# Side-chain replacements in a minibinder against a DUF4129 domain-containing protein

The target was a DUF4129 domain-containing protein from a Chloroflexota bacterium.

Target sequence: MAASPIGSFPSQVGAAQLVWLIRAAAEGEISPQDFVKSFRDVHEVNEAAGRIRYDSREQARLVWDVLWELEYYSPDPSKEENPEDWNSLETVMKTVKRSAAKLAELQK

Starting binder sequence: MKMSRKELPREIMELLEEAARNRDAAALERAADLFQELIRRSPEDVAARRLMYYLDIVMEDVDPEERRRLFRRAVEDGSPEVRELFDRL

Computed backbone of the complex, before any changes:
Amino acid sequence: MAASPIGSFPSQVGAAQLVWLIRAAAEGEISPQDFVKSFRDVHEVNEAAGRIRYDSREQARLVWDVLWELEYYSPDPSKEENPEDWNSLETVMKTVKRSAAKLAELQK
Amino acid sequence: MKMSRKELPREIMELLEEAARNRDAAALERAADLFQELIRRSPEDVAARRLMYYLDIVMEDVDPEERRRLFRRAVEDGSPEVRELFDRL
Repeated sequence: MAASPIGSFPSQVGAAQLVWLIRAAAEGEISPQDFVKSFRDVHEVNEAAGRIRYDSREQARLVWDVLWELEYYSPDPSKEENPEDWNSLETVMKTVKRSAAKLAELQK
Repeated sequence: MKMSRKELPREIMELLEEAARNRDAAALERAADLFQELIRRSPEDVAARRLMYYLDIVMEDVDPEERRRLFRRAVEDGSPEVRELFDRL
């Protein structure tokens, strides 16, 4: 039976957890603020468990696009010493939505 | 024009993918140069550590010692954590 998009958060440590968070945030199932915290935490757990294994280089790139936006995320870039080095939450979420769409296409 | 700090990781990923896809030695050398620049700008930046994991993913068909030889000069300017991770991978 083909289910609609993934229902519950995957319990097993792996790239599927990161993909789930990207989709969930893009669809509004979790808030942008909750996404930022959860994605960072889950990625750290995945990295600590060893080499993260993606289904393809394409999947890996789409997840890493989000990771890089978050790496340079600031709640207020205008208050940073060098504002040009930082991403607003709006910019992060644009990338999240773009990656989510492409990840969905990739899984077809 | 000088590439911004946040743009460097993306360009490095593009070059690594191009190098892997096309077996392009020039793209790989360019990626190593930009990686060194990233590290020099921010030796303590988590981005360098994470790019090493990405490099490991994209270049998995390349002998780990060869990867280490290609990027060793770039990471010498990095933090102890970055250098330690590099030696493990």

All structures and effects on binding described here were predicted by computer, and none was measured in an experiment.

## Candidate 1: E14D, E17D and D56R

With E14D and E17D in helix 1 and D56R in helix 3, the binder came out ahead of the starting design in the prediction. Both shortened acids kept their salt bridges to target Arg61. Position 56 exchanged packing and a salt bridge with target Arg51 for a hydrogen bond to the backbone of target Gly50. No replacement could be credited alone, and all three were carried forward.

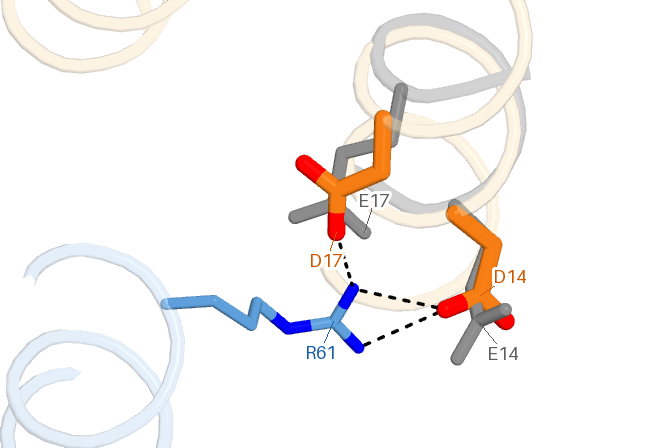
E14D and E17D beside target Arg61, with old side chains in gray, new ones in orange and target residues in blue. Each close-up shows one of several predicted models, with close polar atoms joined by dashes; only those that persist from model to model count as bonds in the text.

## Candidate 2: L51P

The helix 3 replacement L51P scored far below the best design so far. Proline lay against target Trp68, as leucine had. Because proline lacks the amide hydrogen needed for helical hydrogen bonding, the likely cost was a disturbed helix. Leu51 stayed.

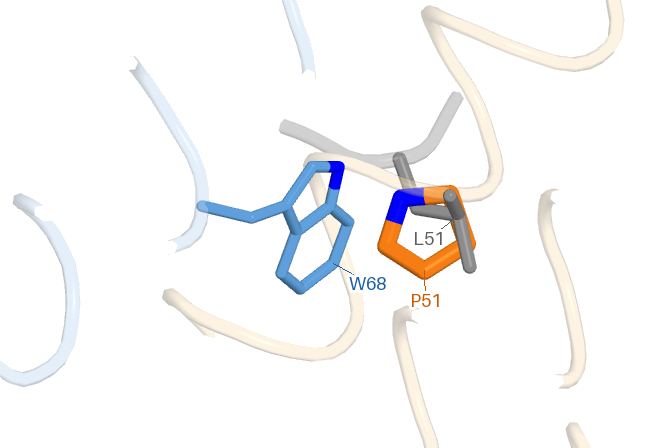
L51P beside target Trp68.

## Candidate 3: P9G

P9G, in helix 1, was favored by the calculation and was kept. Proline had rested on target Trp68, which glycine only grazed. Nearby, however, the backbone of binder Lys6 gained a hydrogen bond to that tryptophan, and binder Arg5 gained packing and a salt bridge with target Asp85. Removing the rigid ring may have let the start of the helix settle against the target.

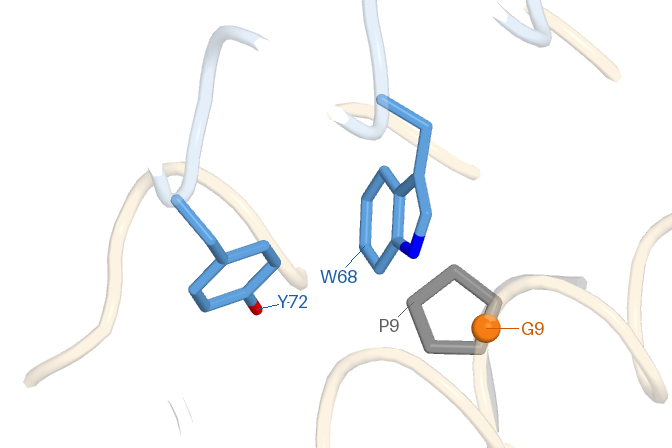
P9G with target Trp68 and Tyr72.

## Candidate 4: M13Q, R50F and Y54A

Combining M13Q, R50F and Y54A put the design far behind in the prediction, and the set was discarded. Binder Met13 and Tyr54 had both packed against target Arg61 and Trp64, while binder Arg50 had paired with target Glu47 and Glu71. The altered binder could not be placed reliably. Losing nonpolar surface and charge pairing together was a plausible cause.

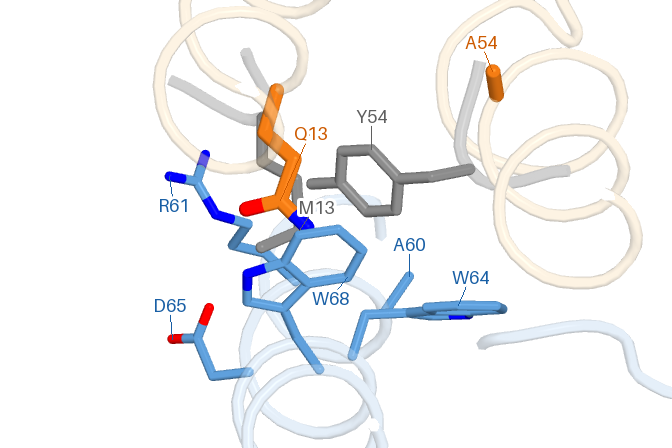
M13Q and Y54A with target Arg61, Trp64 and Trp68.

## Candidate 5: D45E, A48L and V58N

D45E in a loop, with A48L and V58N in helix 3, was strongly disfavored by the calculation. Binder Asp45 had hydrogen-bonded to target Tyr72 and Ala48 had brushed it, but neither larger successor held a stable target contact. Asn58 formed a hydrogen bond with target Arg57 where valine had packed. The bulkier residues may have fitted poorly near the tyrosine, though no replacement was isolated.

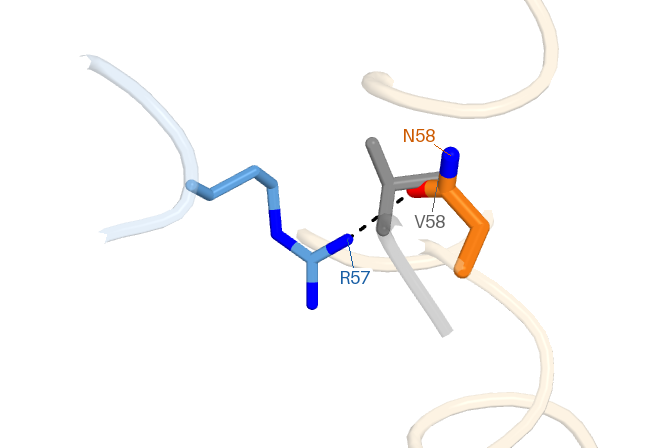
V58N beside target Arg57.

## Candidate 6: Y54F

Y54F removed only a hydroxyl from binder helix 3, yet scored far below the best design so far. Phenylalanine preserved the packing against target Arg61 and Trp64 and added Ala60. Elsewhere, binder Met13 lost its packing with target Trp68, as did binder Arg5 with target Asp85. These small shifts did not readily explain so large a drop.

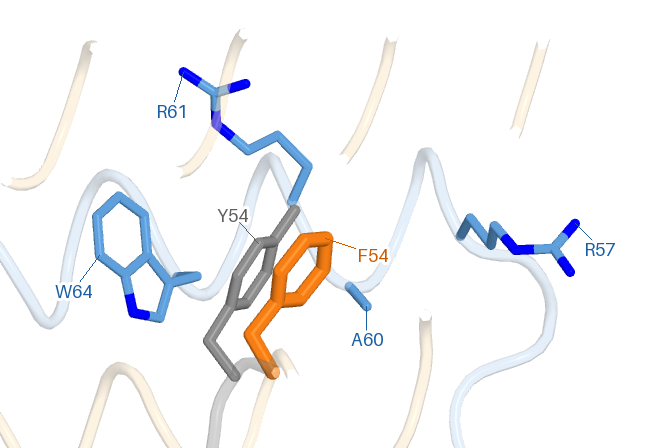
Y54F with target Arg57, Ala60, Arg61 and Trp64.

## Candidate 7: R10V

R10V, in helix 1, came out about level in the prediction and was not adopted. Arginine had formed a salt bridge with target Glu69, whereas valine only skimmed target Arg61 and Trp68. That charge pair apparently contributed little overall, as is common when water competes for both partners.

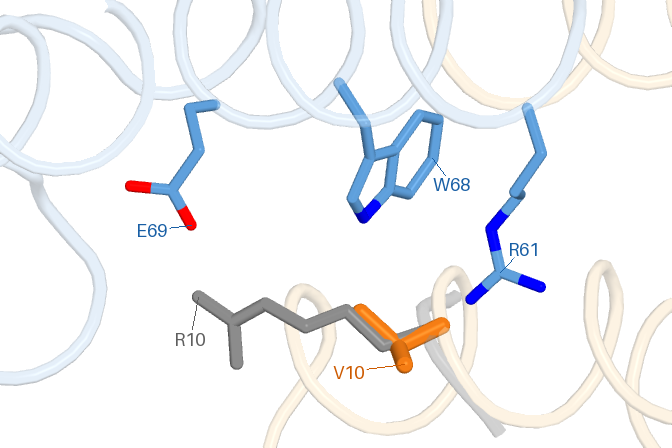
R10V with target Arg61, Trp68 and Glu69.

## Candidate 8: A47L, R50Q and R56E

The calculation strongly disfavored A47L, R50Q and R56E, all in helix 3. Leu47 added packing against target Trp68, and Glu56 gained a salt bridge with target Arg51. Gln50 lay against target Trp64 but, being neutral, lost arginine's salt bridges to target Glu47 and Glu71. That loss may have outweighed the gains, although crowding by the leucine was also possible.

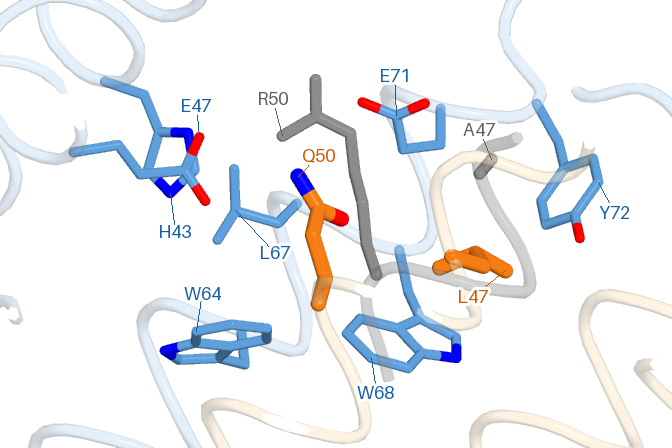
R50Q and A47L with target Glu47, Trp64, Trp68 and Glu71.

## Candidate 9: D14Q

The helix 1 replacement D14Q roughly tied with the best design so far, so Asp14 remained. Its salt bridge with target Arg61 became a hydrogen bond from glutamine. A neutral polar partner seemed sufficient here, perhaps because binder Asp17 still offered the arginine a negative charge.

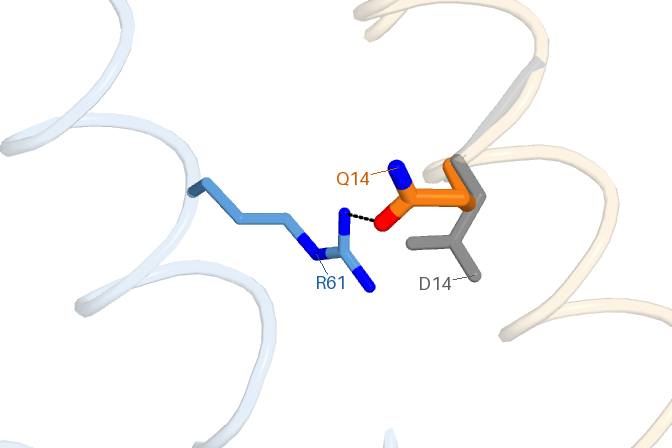
D14Q beside target Arg61.

## Candidate 10: R10E, R56Q and I57Y

Together, R10E, R56Q and I57Y came out behind in the prediction. Glu10 put a negative charge near target Glu69, formerly its position's salt-bridge partner. Gln56 gained packing with target Arg51. Tyr57 reached target Arg57 and Ala60 but gave up isoleucine's contact with Trp64, and binder Asp61 lost its salt bridge to target Arg57. Since valine had been tolerated at position 10, repulsion or the helix 3 changes seemed likelier causes than the absence of Arg10.

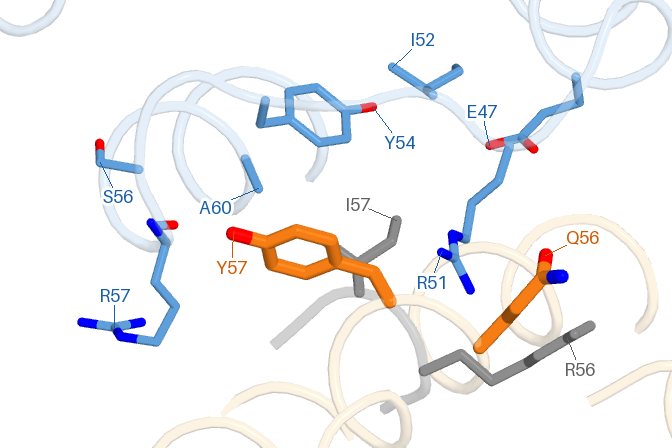
I57Y and R56Q with target Arg51, Tyr54, Arg57 and Ala60.

## Candidate 11: S4A, G9R and A48G

The candidate carrying S4A, G9R and A48G scored far below the best design so far. Loop position 4 remained marginal to the interface. Arg9 gained packing with target Trp68 and Tyr72 and a salt bridge to Glu69, but the backbone hydrogen bond from binder Lys6 to target Trp68 disappeared. The long arginine may have displaced helix 1, while Gly48, which made no lasting target contact, may have loosened helix 3.

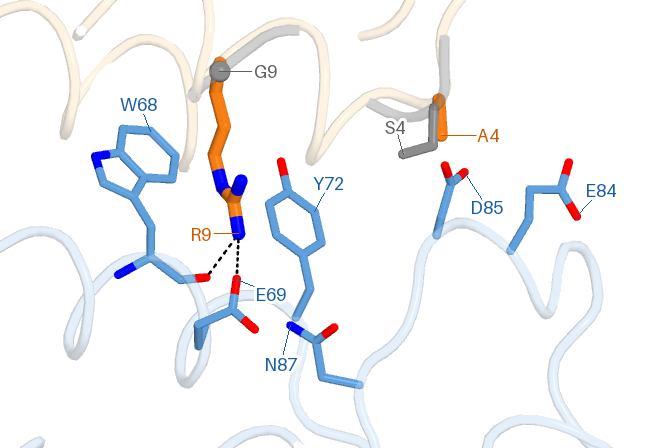
G9R and S4A with target Trp68, Glu69, Tyr72, Glu84 and Asp85.

## Candidate 12: K6F, A47P and M59K

The calculation favored K6F, A47P and M59K, and all three entered the best design so far. Phe6 gave up lysine's hydrogen bonds to target Trp86 and Asn87, but kept the backbone bond to Trp68 and packed against Trp68, Glu69, Tyr72 and Asn87. Pro47 added target Trp68 to alanine's contacts with Glu71 and Tyr72. Unlike position 51, it lay in the first turn of helix 3, where proline is usually well accommodated.

Position 59 had no persistent target contact before or after. Better coverage of the target's aromatic rings was a reasonable explanation, though the individual contributions remained unknown.

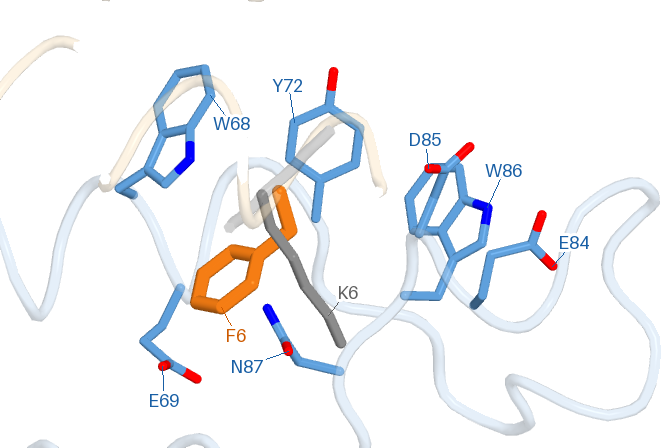
K6F with target Trp68, Glu69, Tyr72 and Asn87.

## Candidate 13: V46P

V46P, at the start of helix 3, left the prediction essentially unchanged and was not retained. Valine had made only glancing contact with target Glu71, and proline made none consistently. Binder Arg10 lost a salt bridge to target Asp65, again suggesting that its charge pairs mattered little.

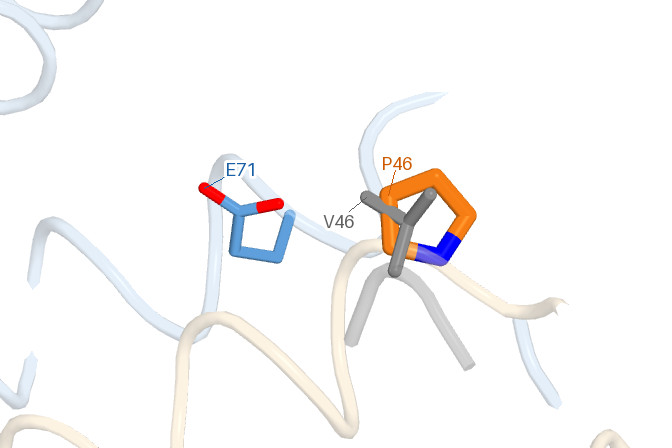
V46P beside target Glu71.

## Candidate 14: D14P, A20Q and L51M

With D14P, A20Q and L51M, the binder fell far behind in the prediction. Previously, Asp14 had paired with target Arg61, Ala20 had rested on target Arg57, and Leu51 on target Trp68. The new complex was too uncertain for contacts to be assigned. Because glutamine had been tolerated at position 14, disruption of helix 1 by proline was more plausible than loss of the charge, but the other replacements could also have contributed.

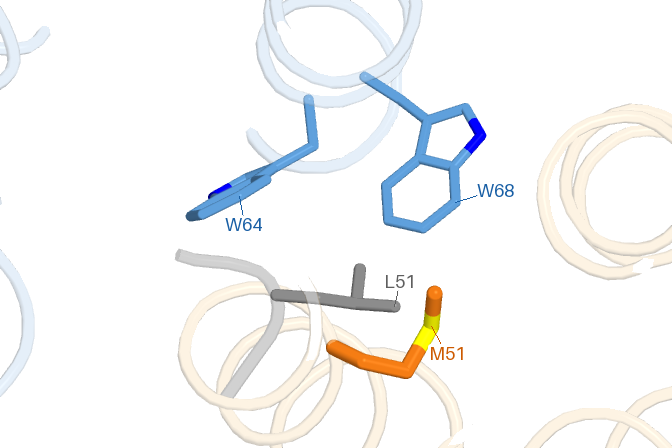
L51M with target Trp64 and Trp68.

## Candidate 15: R5G, M13K and R50K

R5G, M13K and R50K were heavily disfavored as a group. Gly5 lost arginine's interactions with target Asp85. Lys13 gained a salt bridge to target Asp65 and still met Trp64, but lacked methionine's packing against Arg61 and Trp68. Lys50 kept the salt bridge to target Glu71 and made new contacts, while losing the bridge to Glu44. The new interactions apparently did not compensate for the old.

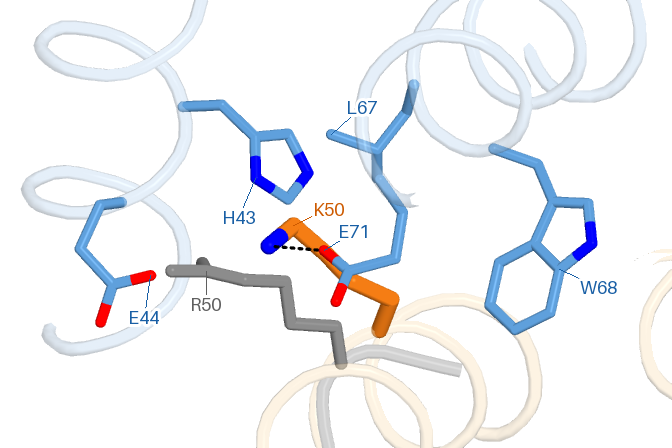
R50K with target Glu44, Leu67, Trp68 and Glu71.

## Candidate 16: R5W

R5W, at the start of helix 1, scored below the best design so far. Tryptophan still lay against target Tyr72 but lost the salt bridge, backbone hydrogen bond and packing with Asp85. Neighboring binder Phe6 also lost its packing with target Tyr72 and Asn87. Arginine thus appeared to anchor this end of the helix in a way that aromatic bulk could not.

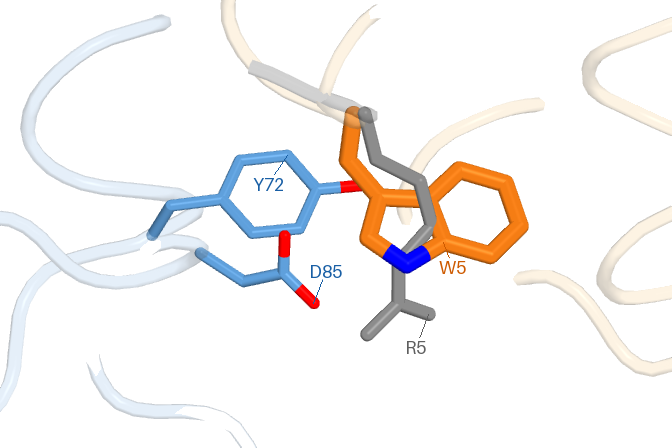
R5W with target Tyr72 and Asp85.

## Candidate 17: G9R, L38P and R50A

G9R, L38P and R50A, one in each helix, came out far behind in the prediction, and no dependable bound arrangement emerged. Binder Gly9 had grazed target Trp68, Leu38 had packed against it, and Arg50 had paired with target Glu44 and Glu71. Crowding at position 9, a proline within helix 2 and the missing charge at position 50 were all possible causes.

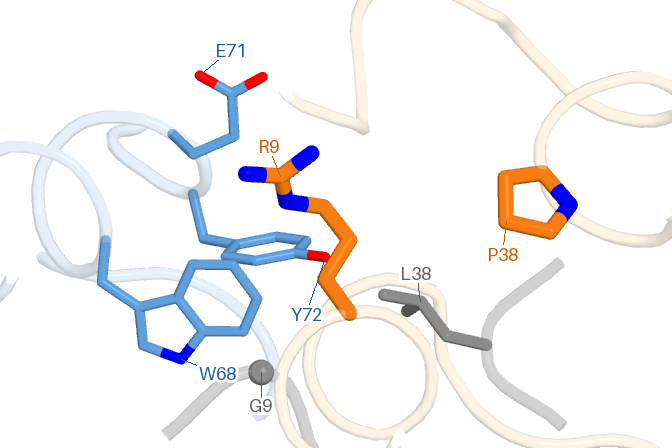
G9R and L38P with target Trp68, Glu71 and Tyr72.

## The resulting design and the target's preferences

Candidate 12 was the best overall, carrying K6F, P9G, E14D, E17D, A47P, D56R and M59K. It scored far above the starting design, and its interface was predicted with confidence.

Final binder sequence: MKMSRFELGREIMDLLDEAARNRDAAALERAADLFQELIRRSPEDVPARRLMYYLRIVKEDVDPEERRRLFRRAVEDGSPEVRELFDRL

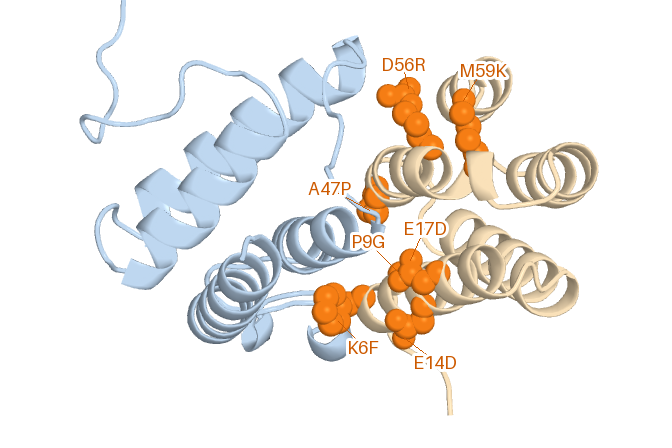
The final complex, with the target in pale blue, the binder in pale orange and side chains that differ from the start as orange spheres.

The predictions favored a binder that covered target Trp64, Trp68 and Tyr72 with nonpolar and aromatic side chains, supplied here by binder Phe6, Met13, Leu38, Pro47, Leu51, Tyr53, Tyr54 and Ile57. Single replacements supported tyrosine over phenylalanine at position 54, leucine over proline at 51, and glycine over proline at 9.

Around this patch, the favored design matched charges. Binder Arg5 paired with target Asp85, binder Arg50 with target Glu44 and Glu71, binder Asp14 and Asp17 with target Arg61, and binder Asp61 with target Arg57. Neutral valine at position 10 and glutamine at 14 were tolerated.

The predictions argued against tryptophan at position 5 and prolines deep within helices. Every candidate that replaced Arg50 or put arginine at position 9 also fell far behind, although always alongside other replacements. Extra contacts alone were a poor guide: the calculation tended to favor covering the aromatic patch while preserving the binder's helices and its arginines at positions 5 and 50.